# A nanobody against an Aeromonas primase-helicase zinc-binding domain-containing protein

Target sequence, possibly a single domain of the protein: MTMAIKGGASPRFVSDVAAAACGHWPELLAAVGIDTPSRGKHGPCPACGGKDRFRLDDKGGRGTWICSQCGNGDGLDLVCRVFSTPPKEAAELIAPLVGLPAGGLDPIERERIQRQQQARAEQ

Starting nanobody, numbered sequentially along the chain: QVQLVESGGGLVQAGGSLRLSCAASERTDSIKVMGWFRQAPGKEREFVAAIILLIGYTDYADSVKGRFTISRDNNKNTISLQMNSLKPEDTAVYYCAAAPSAQFRRRPEGYDHWGQGTQVTVSS

Modelled complex:
Amino acid sequence: MTMAIKGGASPRFVSDVAAAACGHWPELLAAVGIDTPSRGKHGPCPACGGKDRFRLDDKGGRGTWICSQCGNGDGLDLVCRVFSTPPKEAAELIAPLVGLPAGGLDPIERERIQRQQQARAEQ
Amino acid sequence: QVQLVESGGGLVQAGGSLRLSCAASERTDSIKVMGWFRQAPGKEREFVAAIILLIGYTDYADSVKGRFTISRDNNKNTISLQMNSLKPEDTAVYYCAAAPSAQFRRRPEGYDHWGQGTQVTVSS
């Protein structure tokens, strides 16, 4: 297994972005130019273009979706598909919109955000 | 009605540079993406580059990556295409285009506003 070079993407950066994006996926998707049907309604798939086969459920604020052709995923997965990017690149598009620096959070700030997101998800 | 006007085309020797500009007559909330396409005689219109106006994400055709740079101005109604290391194969009419979403940014069918085009000719 080849390690990423220092300063490259890490699993923590992608997960930090996903945590910070929690609860914000409909607006985040719109901000990066991904057009989706209203939450819970079927419509055109932004990844494949298929009519009436895509639904954004946004379960637990994670931006979850399903397409009868493309499968399913969370909000970052949809960004990956629409822009044909690996998870690090998709996270880089989202990070500025959720106030994260390039390369992720320091540990103290990460814990604060995770507690906030956990409290929001429990309601 | 949005109108797109390209400028900056012309004749240049291989290895040279040109900078194209595209001005949109107005910004509407429905325009999320602007990009460049090109068409050589007898060929289909092909994707060159696109930019997501809000976030600055750029996307390039493989044939121009590393040589061309798309950018947006502070005004947000203008994009540019810096074309370096030009080759005779880059000879084409270059079109500016605008789209309401990013998911089909590489295909002409994803764009609902088009400029009239500007000729770029690269001589050997």

The structures and binding outcomes described here were predicted by a model rather than measured.

## CDR2 beside the target's helices

The effect of Leu54Met, in the binder's CDR2 loop, on predicted binding was neutral. Leucine had rested against target Ala31, whereas methionine only grazed it. The two side chains are similar in size and both hydrophobic, which may explain why the exchange was tolerated. The starting sequence remained the working design.

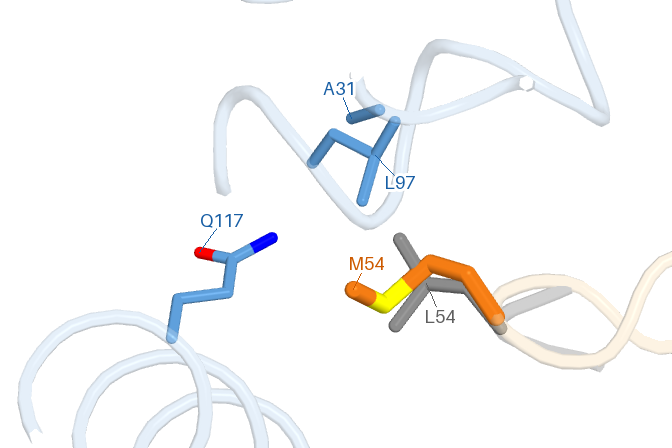
Leu54Met near target Ala31, Leu97 and Gln117, with the old binder laid onto the new pose, the old side chain gray, the new one orange and target residues blue. The close-ups each come from a single predicted structure, whose polar contacts are dashed; only those that persist from model to model count as bonds in the text.

## CDR3 along the target's loops

Next came Gln103Phe, in CDR3. It was predicted to hurt binding badly. Glutamine had hydrogen-bonded to the backbone of target Asp35 and lain against Asp35 and Pro46, but the mutant could not be placed on the target with confidence. A phenyl ring cannot make that bond and needs more room, though without a reliable structure either explanation was tentative. Gln103 stayed.

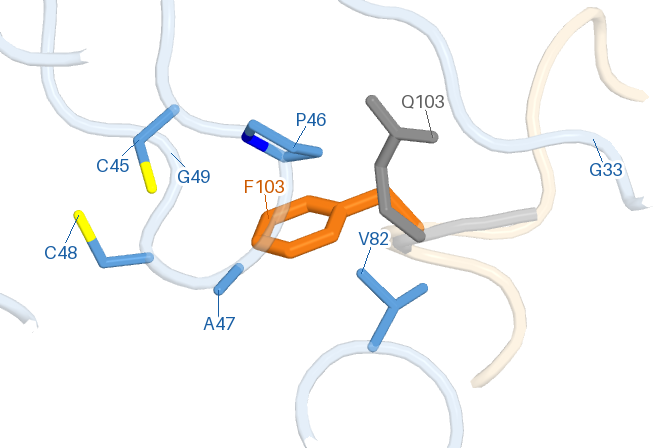
Gln103Phe laid onto the earlier design's pose, near target Gly33, Cys45 through Gly49, and Val82.

The likely effect of Ser101Thr, also in CDR3, was that binding got stronger. Serine had only brushed target Gly33 and Asp35, while threonine settled against Asp35. Elsewhere, binder Ile52 gained contact with target Val32 and binder Leu54 with target Leu97, although binder Phe104 left target Gly49. Threonine keeps the hydroxyl and adds a methyl group, which may have filled a small gap and seated CDR2 more closely. This mutant became the working design.

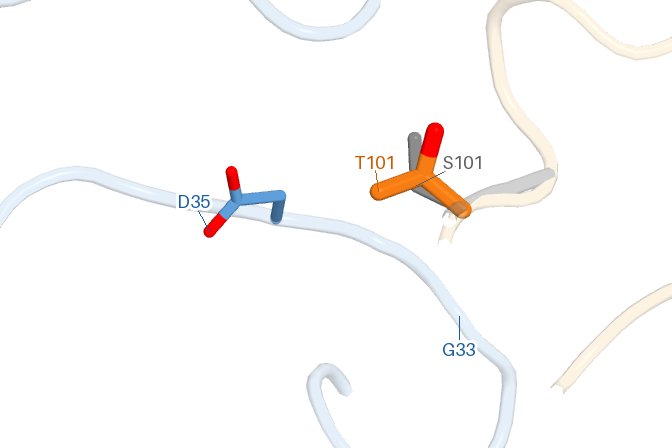
Ser101Thr beside target Gly33 and Asp35.

Predicted binding, given Gln103Asn in CDR3, dropped sharply. Like glutamine, asparagine hydrogen-bonded to the backbone of target Asp35 and touched Pro46. The differences lay farther away: binder Lys32, in CDR1, lost target Gly33, binder Leu54 lost target Leu97, and binder Tyr57 lost a hydrogen bond to the backbone of target Phe83. Binder Phe104 returned to target Gly49. Asparagine is one methylene shorter, so preserving the local bond may have pulled the rest of the binder out of position. The mutation was dropped.

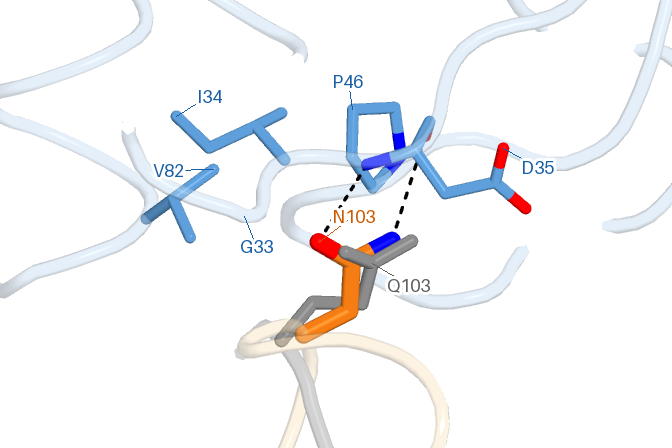
Gln103Asn among target Gly33, Ile34, Asp35, Pro46 and Val82.

## CDR2 and the hydrophobic patch

The modelled grip of the Tyr57Trp mutant on the target loosened. Either ring at this CDR2 position lay against target Phe83 and Leu93, but only tyrosine hydrogen-bonded to the Phe83 backbone. Tryptophan lacks the hydroxyl, and its larger surface apparently did not make up for the missing bond. The working design kept Tyr57.

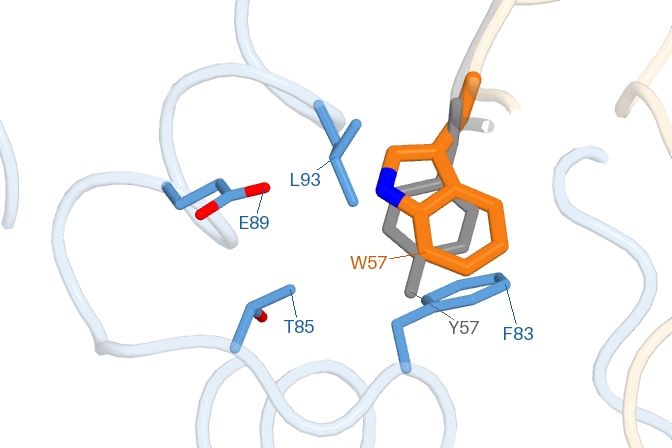
Tyr57Trp next to target Phe83, Thr85, Glu89 and Leu93.

The effect of Ile52Val, in CDR2, on computed binding was favorable. Valine touched target Val32 and Phe83 just as isoleucine had, so the contacts did not explain the gain. One possibility is that removing a methylene eased crowding while preserving a branched, nonpolar surface against these helical residues. Val52 joined Thr101 in the working design.

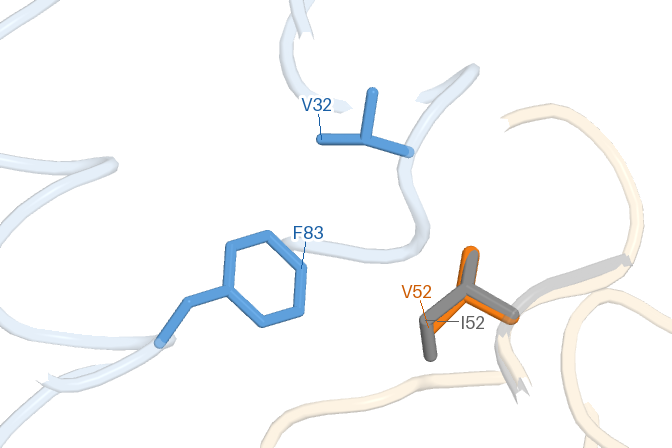
Ile52Val with target Val32 and Phe83, the old binder superimposed on the new pose.

The neighboring CDR2 position was tested with Leu53Asn. The mutation hurt predicted binding. Neither residue made consistent contact with the target, leaving no direct explanation at the interface. Leucine may instead have supported the shape of the loop, and it was retained.

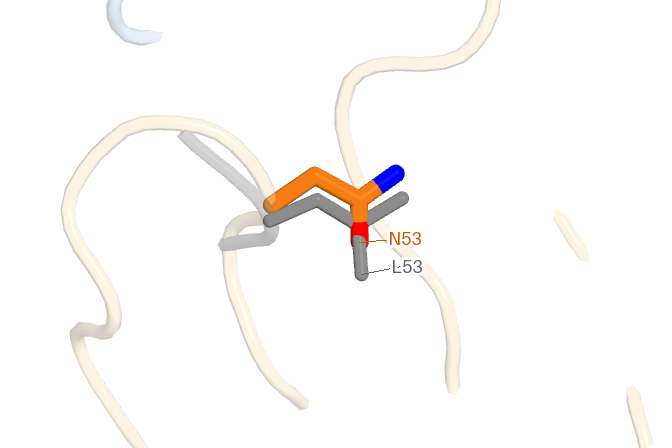
Leu53Asn, with no target residue close enough to draw.

The expected effect of Leu53Phe was that binding got weaker. Phenylalanine, like leucine, formed no lasting contact with the target. Since both a polar amide and a hydrophobic ring fared worse here, leucine's particular shape may have mattered more than hydrophobicity alone. The working design was unchanged.

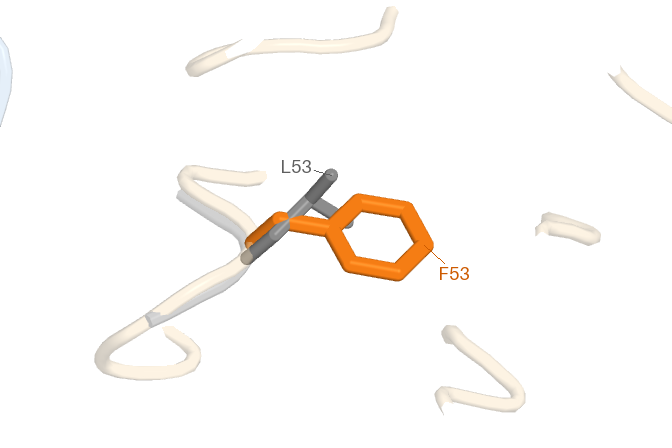
Leu53Phe, with no target residue within drawing range.

Modelled binding, given Ile55Glu in CDR2, fell steeply. Isoleucine had nestled against target Val32, Leu93 and Leu97, and no dependable bound arrangement emerged for the mutant. Those target side chains are all nonpolar, so a carboxylate among them would probably give up water without finding a polar partner. Glutamate was not adopted.

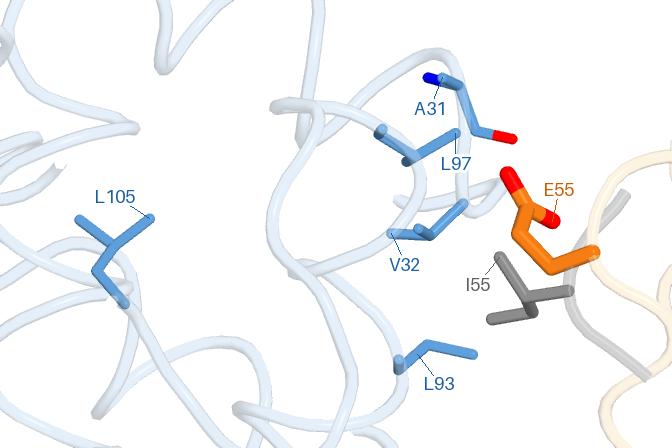
Ile55Glu with target Ala31, Val32, Leu93, Leu97 and Leu105.

The predicted grip of the Ile55Phe mutant loosened greatly. Where isoleucine had fitted against target Val32, Leu93 and Leu97, phenylalanine left the binder's placement uncertain. The ring is hydrophobic, but it is also larger and flatter. Together with the glutamate result, this suggested that the site needed a side chain both nonpolar and compact. Ile55 stayed.

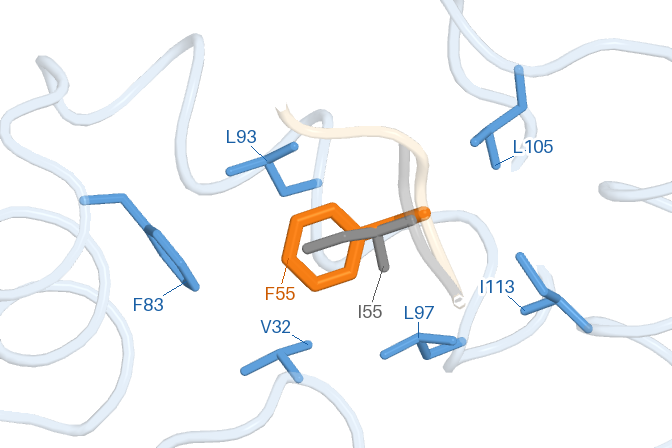
Ile55Phe overlaid on the earlier design's pose, near target Val32, Phe83, Leu93 and Leu97.

## Both binder loops around target Ala31 to Asp35

The effect of Ala102Thr, in CDR3, on predicted binding was detrimental. Both residues made a backbone-to-backbone hydrogen bond with target Gly33 and sat against Gly33 and Phe83, so no lost contact accounted for the result. Where two backbones approach this closely, there may be little room for a branched side chain or for burying a hydroxyl. Alanine was kept.

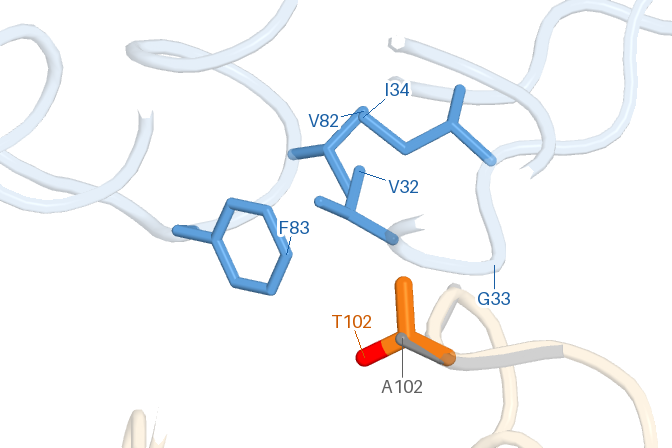
Ala102Thr among target Val32, Gly33, Ile34, Val82 and Phe83.

Back in CDR2, the next mutation was Leu54Trp. It was computed to hurt binding severely. Leucine had contacted target Ala31 and Leu97, whereas tryptophan merely skimmed Ala31, and binder Val52 also lost target Val32. The bulky indole probably could not occupy leucine's place and disturbed the neighboring packing. It was not carried forward.

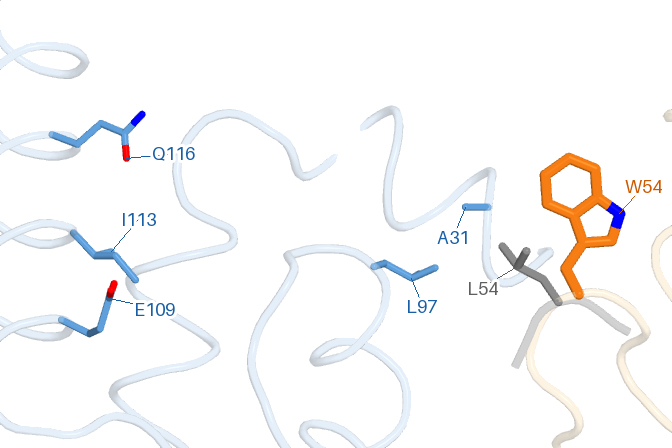
Leu54Trp near target Ala31, Leu97, Glu109, Ile113 and Gln116.

The expected effect of Phe104Arg, in CDR3, was that binding got stronger. Neither side chain held a persistent contact with the target, although binder Ile55 gained contact with target Phe83. Arginine may suit a water-facing position better than phenylalanine does, but the contacts did not show how the benefit arose. Arg104 entered the working design alongside Val52 and Thr101.

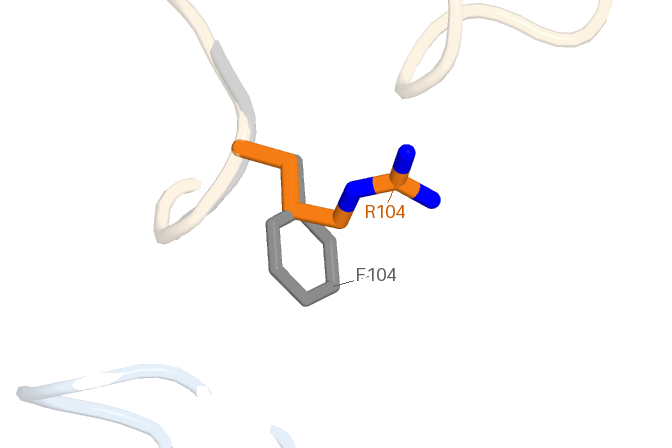
Phe104Arg, with no target residue near enough to be shown.

Predicted binding, given Gln103Phe in this updated working design, dropped sharply. This time the ring could be placed, lying along target Pro46, Ala47, Cys48 and Gly49. Glutamine's hydrogen bond and packing with target Asp35 were gone, and binder Ala102 no longer packed against target Gly33. The new surface evidently did not repay those losses. Taken with the asparagine mutant, this suggested that both the amide and its reach mattered, and Gln103 was retained.

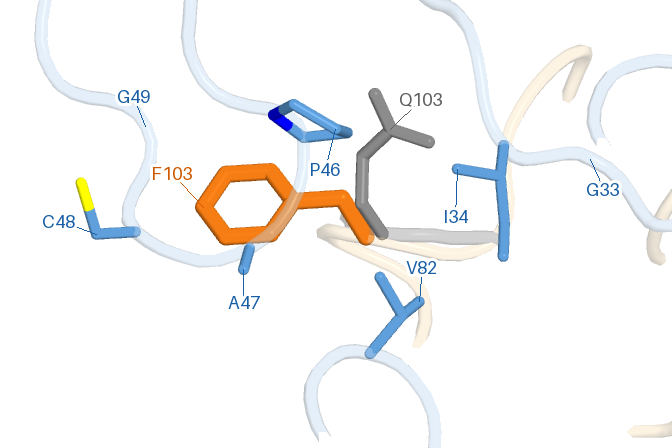
Gln103Phe with target Gly33, Ile34, Pro46 through Gly49, and Val82.

The computed grip of the Leu54Gly mutant loosened. Removing this CDR2 side chain removed its contacts with target Ala31 and Leu97. Binder Val52 also came away from target Val32 and Phe83, and binder Ile55 from Phe83, while binder Arg105 gained contact with that ring. Lost packing and a more flexible backbone may both have unsettled the loop. With methionine tolerated earlier and tryptophan disfavored, the position seemed to suit a medium-sized hydrophobic residue. Leu54 stayed.

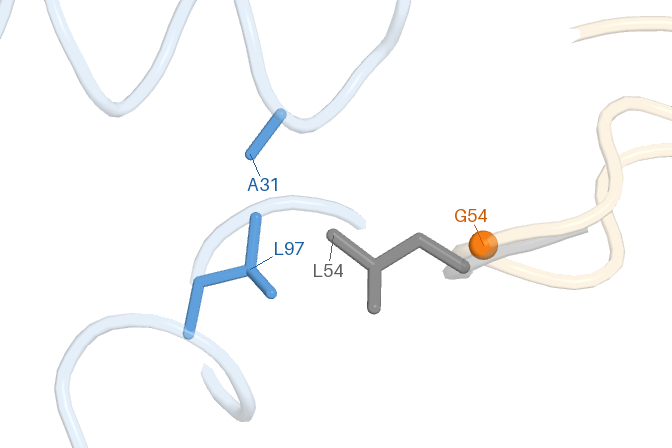
Leu54Gly beside target Ala31 and Leu97.

## The whole interface

The best design carried Ile52Val, Ser101Thr and Phe104Arg. It was predicted to bind far better than the starting nanobody, and its interface was modelled with confidence.

Final sequence: QVQLVESGGGLVQAGGSLRLSCAASERTDSIKVMGWFRQAPGKEREFVAAIVLLIGYTDYADSVKGRFTISRDNNKNTISLQMNSLKPEDTAVYYCAAAPTAQRRRRPEGYDHWGQGTQVTVSS

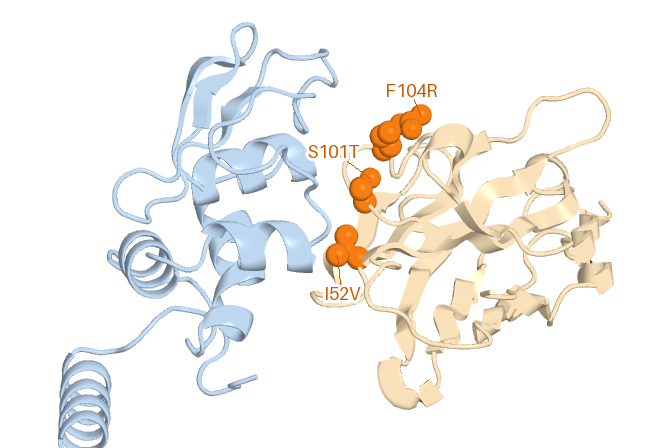
The final complex, with the target pale blue, the binder pale orange and the side chains changed by Ile52Val, Ser101Thr and Phe104Arg as orange spheres.

The predictions favored a binder that covered the target's helical patch of Ala31, Val32, Phe83, Leu93 and Leu97 with closely fitting hydrophobic side chains from CDR2. That meant a compact valine at 52, leucine or a similarly sized residue at 54, and isoleucine at 55. At 57, tyrosine supplied both a ring and a hydrogen bond to the target backbone.

In CDR3, they favored threonine at 101 against target Asp35, a small alanine at 102 bonded through its backbone to target Gly33, and glutamine at 103 reaching the Asp35 backbone. Binder Lys32 against target Gly33 and binder Arg105 bonded to the backbone of target Val82 completed the interface, though neither was varied. Away from direct contact, leucine was preferred at binder position 53, and arginine over phenylalanine at 104.

The binder changes to avoid, by these predictions, were a negative charge at 55, bulky rings at 54, 55 or 103, a shorter amide at 103, glycine at 54, tryptophan at 57 and threonine at 102.